Fitting a nanobody to a pocket that mixes charge and grease

How do you fill a pocket where aspartates and arginines sit right beside aromatic and aliphatic side chains? A greasy loop leaves the charges without partners, and a charged loop has to pay for shedding its water. That is the problem posed by our target, 2-amino-4-hydroxy-6-hydroxymethyldihydropteridine pyrophosphokinase from Alphaproteobacteria.

Here is the target: MNRDDGHAPAFDAIVALGSNIGDKVGNIERALSLIAKSGDVQLVKRSRNYRTPPWGKTDQDWFVNACVSVTTELSPHGLLRRCLEVETQMGRERSEKWGPRVIDLDVLVYRGVEMSDKELVLPHPHITQRAFVLAPLADVAADMELNGRTIEEWLHDIDAEGVTPLA

And here is the starting binder, a nanobody of 121 residues: QVQLVESGGGLVQAGGSLRLSCAASGFSVEVWRMEWYRQAPGKEREGVALIEGYGHGTRYADSVKGRFTISRDNAKNTVYLQMNSLKPEDTAVYYCNVDRGGFLPGYDNYWGQGTQVTVSA

Every structure here is computed, and every effect on binding is a judgment drawn from a predicted interface, with nothing measured. Residues are numbered sequentially along each chain, without an antibody numbering scheme. At the start, the binder's CDR1 lies against target E119, CDR2 rests on a helix bearing target R81, L84 and T88, and CDR3 reaches into the pocket around target D106 and F132. A script picks the swaps, and each variant is built on the running best.

We begin with V48P+F103M, in the framework and CDR3. Next to the running best, this variant is predicted to bind about equally well. Position 48 only grazes target W98, before and after. Methionine at 103 keeps the backbone hydrogen bonds to target N65 and D106 and still lies against A16, F132 and V133, though it covers less than the ring did. The phenylalanine seems dispensable, but we keep the starting design.

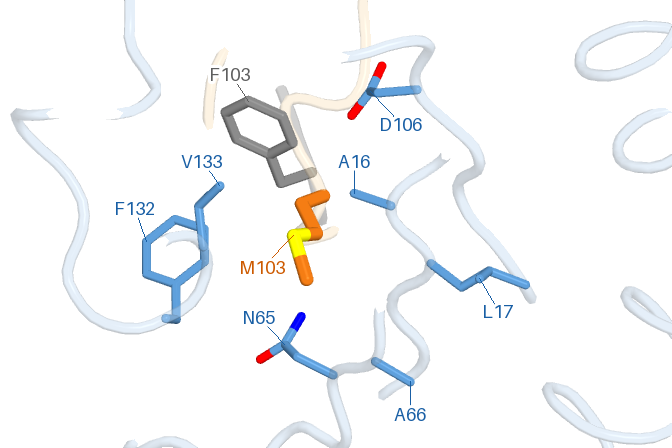
F103M, with the old side chain in gray, the new one in orange, and target residues including A16, D106 and F132 in blue. Each close-up shows one of several predicted models, with close polar atoms joined by dashes; the text goes by what most predictions agree on, which may be fewer bonds.

Once P105R is introduced in CDR3, the nanobody becomes a tighter binder in the prediction. Proline simply rested against target D104. Arginine hydrogen bonds to target T52 and the backbone of P53, and lies against W55, F63 and F132. Its flat, cationic tip suits both oxygen acceptors and aromatic rings, which probably explains the gain. We carry P105R forward.

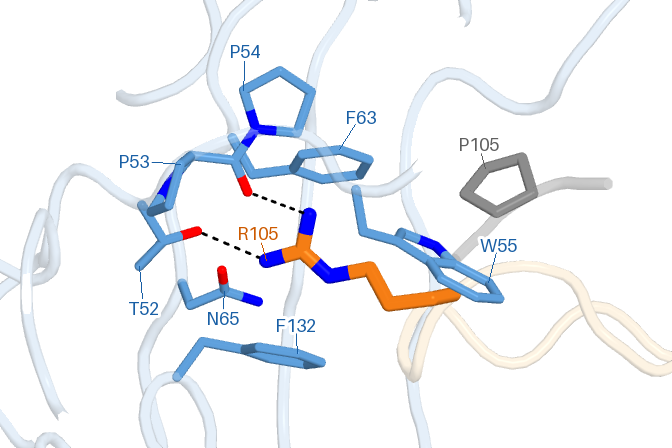
P105R near target T52, P53, W55 and F63, with the old binder laid onto the new pose.

S28R+G101A, in CDR1 and CDR3, is computed to disfavor binding. The arginine adds a salt bridge to target E119, while alanine gives up glycine's faint contact with target R101 and D104. Meanwhile binder R105 loses its hold on target T52, P53 and W55. That loss may outweigh the new bridge, though we can't say which swap causes it.

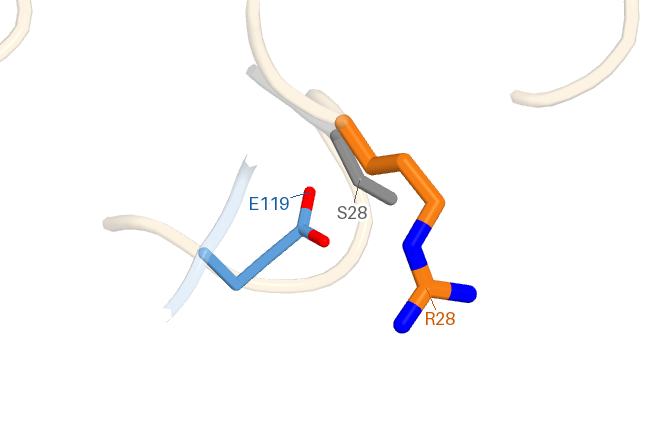
S28R beside target E119.

G47W+Y54D, in the framework and CDR2: probable impairment, and a large one. Glycine 47 was just within reach of target W98, and tyrosine 54 leaned on target R81. The variant cannot be placed on the target with confidence, so there are no new contacts to explain the result.

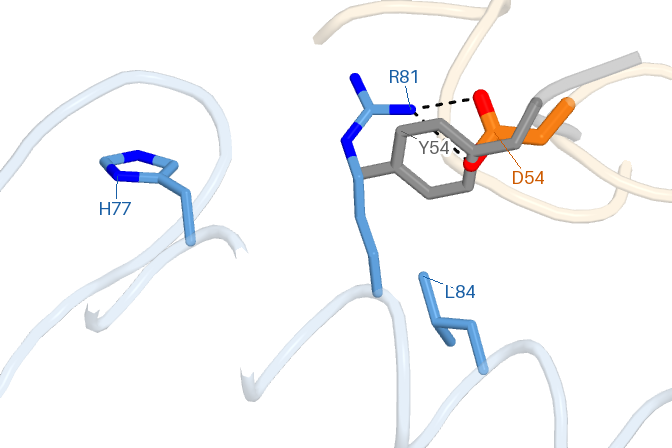
Y54D with target H77, R81 and L84.

I'd call E52L+G101K, in CDR2 and CDR3, a heavy loser for predicted binding. Leucine still touches target T88 but cannot hydrogen bond to it as glutamate did. The lysine forms salt bridges with target E87 and D104, yet binder D99 loses its backbone hydrogen bond to target R101, and binder R33 comes close to that same positive charge. Attractive new contacts don't guarantee a better whole.

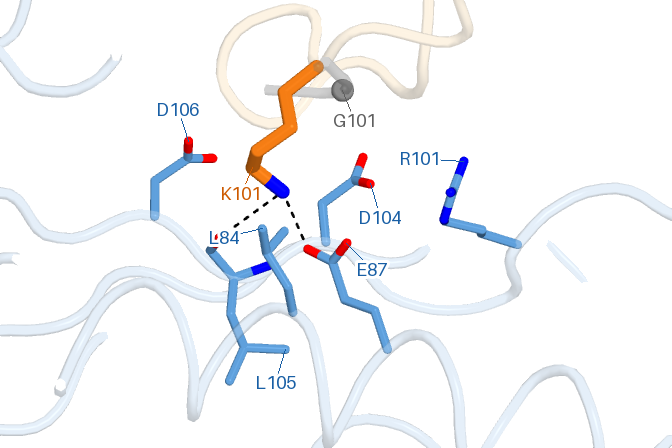
G101K among target E87, R101, D104 and D106.

Next to the running best, the CDR3 variant G101Y+F103Y is predicted to bind far worse. Tyrosine 101 meets target H124 and P125, and tyrosine 103 touches more of the pocket than phenylalanine did. Elsewhere, though, hydrogen bonds to target E119 and E85 disappear. Perhaps the extra bulk fits only by shifting the rest of the binder.

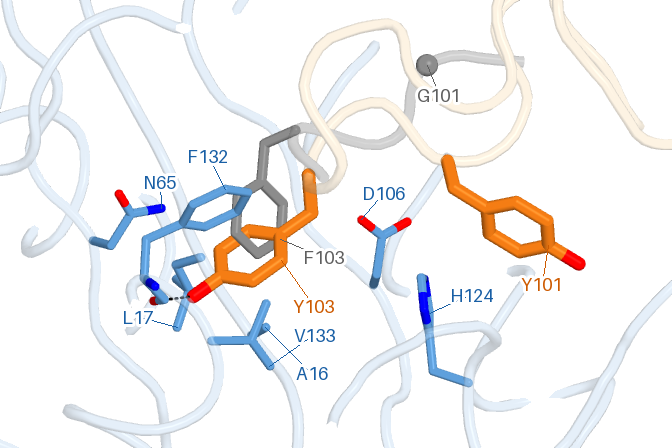
G101Y+F103Y with target A16, N65, D106, H124 and F132.

Once D99E alone is introduced in CDR3, we expect a much weaker binder. Aspartate 99 used its backbone to hydrogen bond to target R101, whereas glutamate finds no lasting contact. The charge is unchanged and the side chain is just one methylene longer, so I suspect the placement of that carboxylate upsets the loop.

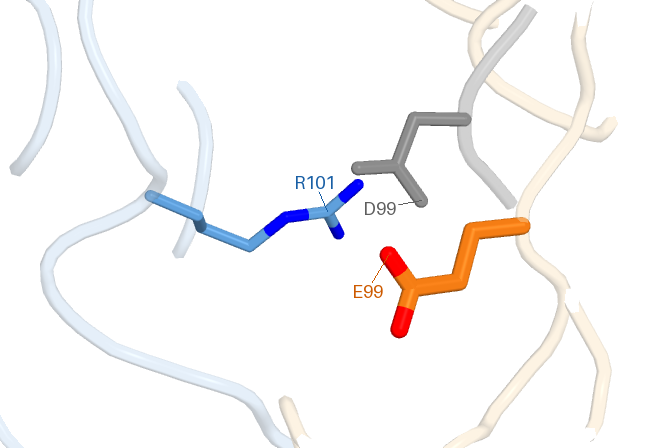
D99E beside target R101.

R100H+L104N, both in CDR3, disfavors binding in the model. Histidine drops the hydrogen bond that arginine 100 gave to the backbone of target K118. Asparagine stays against target F132, as leucine did, and adds a hydrogen bond to target N65, but neighboring binder R105 lets go of target T52 and P53. Either loss could matter.

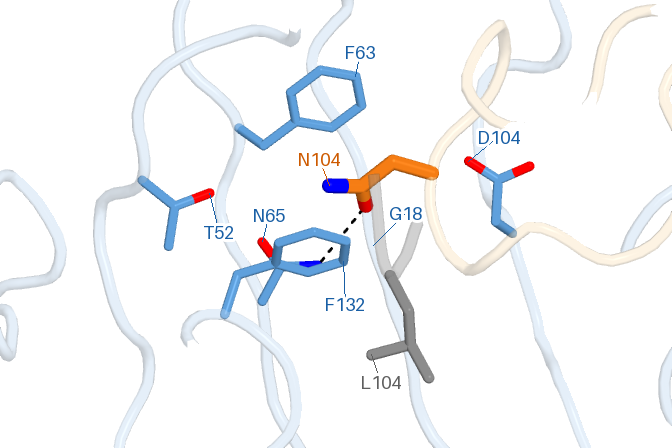
L104N near target F63, N65 and F132, with the old binder laid onto the new pose.

S28P+R100Y, in CDR1 and CDR3: probably a severe impairment. The old residues made hydrogen bonds to target E119 and K118. Proline has no backbone NH to donate and tyrosine lacks arginine's cationic tip, but no reliable arrangement of the complex emerges, so any explanation is a guess.

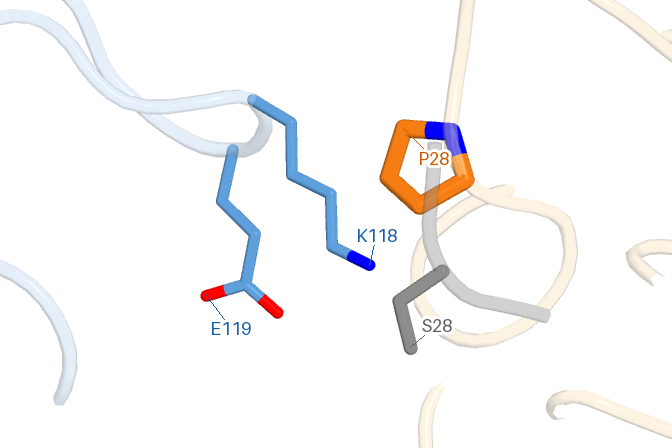
S28P with target K118 and E119.

I'd call R100A+Y107W, in CDR3, a loser by a wide predicted margin. Alanine cannot keep the hydrogen bond to the backbone of target K118, and position 107 has no stable partner with either ring. Binder E30 also ends up near target E119, acid against acid. The running best still carries only P105R.

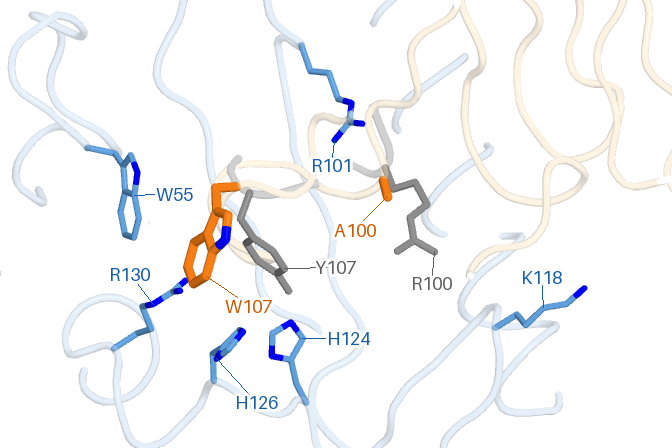
R100A+Y107W with target W55, R101, K118 and R130.

Next to the running best, the CDR3 variant G101K+F103K is predicted to bind better. Where glycine offered almost nothing, lysine 101 forms salt bridges with target E87 and D106 and a hydrogen bond to the backbone of target L105. Lysine 103 leaves phenylalanine's place against target D106 and F132 and only skims W55 and H126, while binder L104 gains contact with target L108. Remember that G101K fared badly alongside E52L. Either E52L was the burden, or the lysine needs the rearrangement that comes with F103K. We carry both lysines forward.

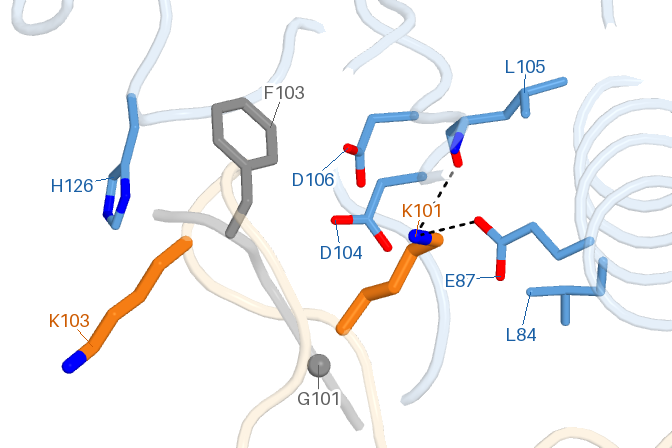
G101K+F103K near target E87, L105, D106 and H126, with the old binder laid onto the new pose.

Once Y54V+R100S is introduced, in CDR2 and CDR3, the modelled binding becomes much weaker. Valine retains tyrosine's contacts with target R81 and L84 and adds E85. Serine, however, loses the bond to the backbone of target K118, and binder S28 and W32 lose contacts with target E119. I suspect position 100, although it has not been changed alone.

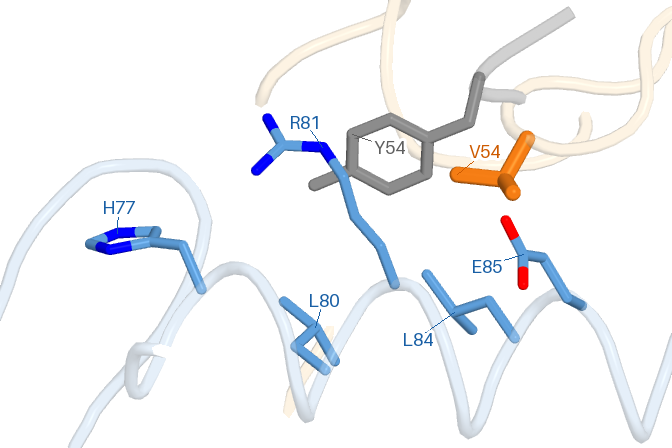
Y54V against target R81, L84 and E85.

Y54F, in CDR2, has a roughly neutral influence on predicted binding. Phenylalanine lies against target R81 and L84 just as tyrosine does, so the hydroxyl appears to contribute little. The running best keeps its tyrosine.

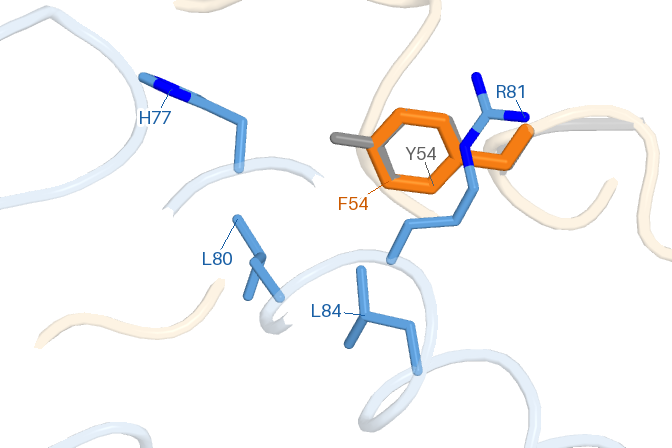
Y54F against target R81 and L84.

G47L+Y107L, in the framework and CDR3: probable impairment, by a long way. Leucine 47 makes fuller contact with target W98. But in the running best, tyrosine 107 now hydrogen bonds to target E87 and lies against target R101, whereas leucine merely brushes target R130. Binder K101 also loses its bonds to target E87 and L105, which suggests that the tyrosine helps hold the lysine in place.

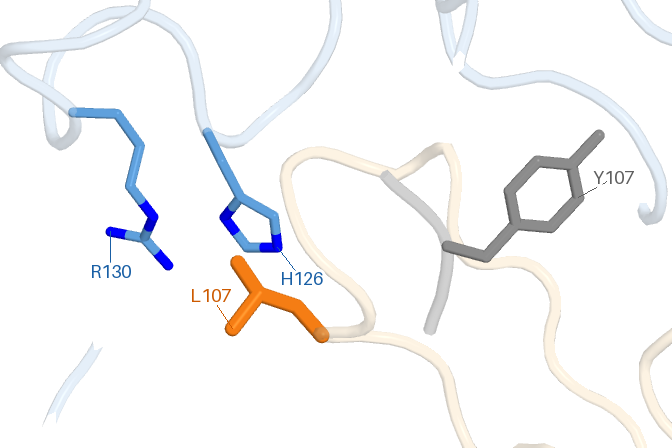
Y107L near target H126 and R130, with the old binder laid onto the new pose.

I'd call S28T+D99Q, in CDR1 and CDR3, a winner for predicted binding. Threonine keeps the backbone hydrogen bond to target E119 and also bonds to it through its hydroxyl. Glutamine trades aspartate's salt bridge with target R101 for a hydrogen bond. Glutamine is about as long as glutamate, so length alone is unlikely to explain the D99E result, though the surrounding loop has changed since then. Neither swap can claim the gain by itself, and we keep both.

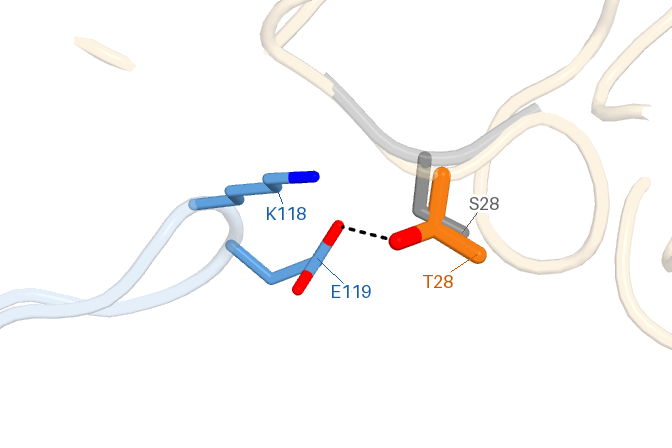
S28T beside target K118 and E119.

That makes the overall best S28T+D99Q+G101K+F103K+P105R, which has a confidently modelled interface and is predicted to bind far better than the start.

Here is its sequence: QVQLVESGGGLVQAGGSLRLSCAASGFTVEVWRMEWYRQAPGKEREGVALIEGYGHGTRYADSVKGRFTISRDNAKNTVYLQMNSLKPEDTAVYYCNVQRKGKLRGYDNYWGQGTQVTVSA

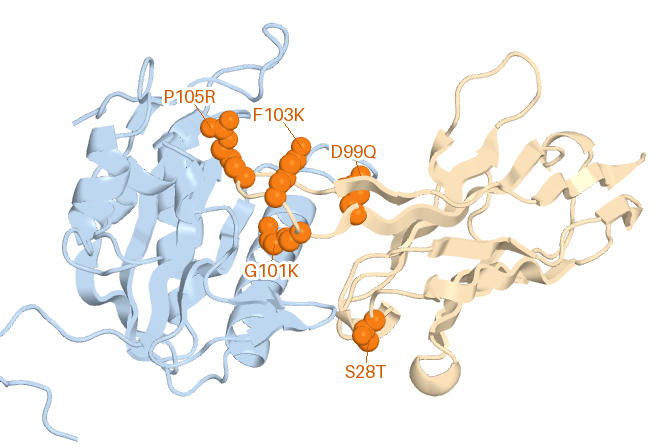
The whole final complex, with the target in pale blue, the binder in pale orange, and the side chains that differ from the start as orange spheres.

So what does this target want? The predictions favor a CDR3 that brings long cationic side chains to specific partners. Arginine at binder 105, the only gain traced to a single swap, joins target T52 and P53 among aromatic rings. Lysine at 101, accompanied by lysine at 103, pairs with target E87 and D106, with binder Y107 also holding E87. Leucine at 104 covers the greasy patch of target L108, F132 and V133. Around the pocket, the favored binder offers hydrogen bonds: threonine at 28 to target E119, glutamine at 99 to target R101, and arginine at 100 to the backbone of target K118. At binder 54, either tyrosine or phenylalanine serves against the helix.

The predictions argue against glutamate at binder 99. With less certainty, because the swaps came in pairs, they also discourage replacing binder R100, Y107 or E52, putting proline at 28 or aspartate at 54, and placing tyrosines at both 101 and 103. Above all, they tend to favor new contacts that leave the hydrogen bonds of binder R100 and R105 intact.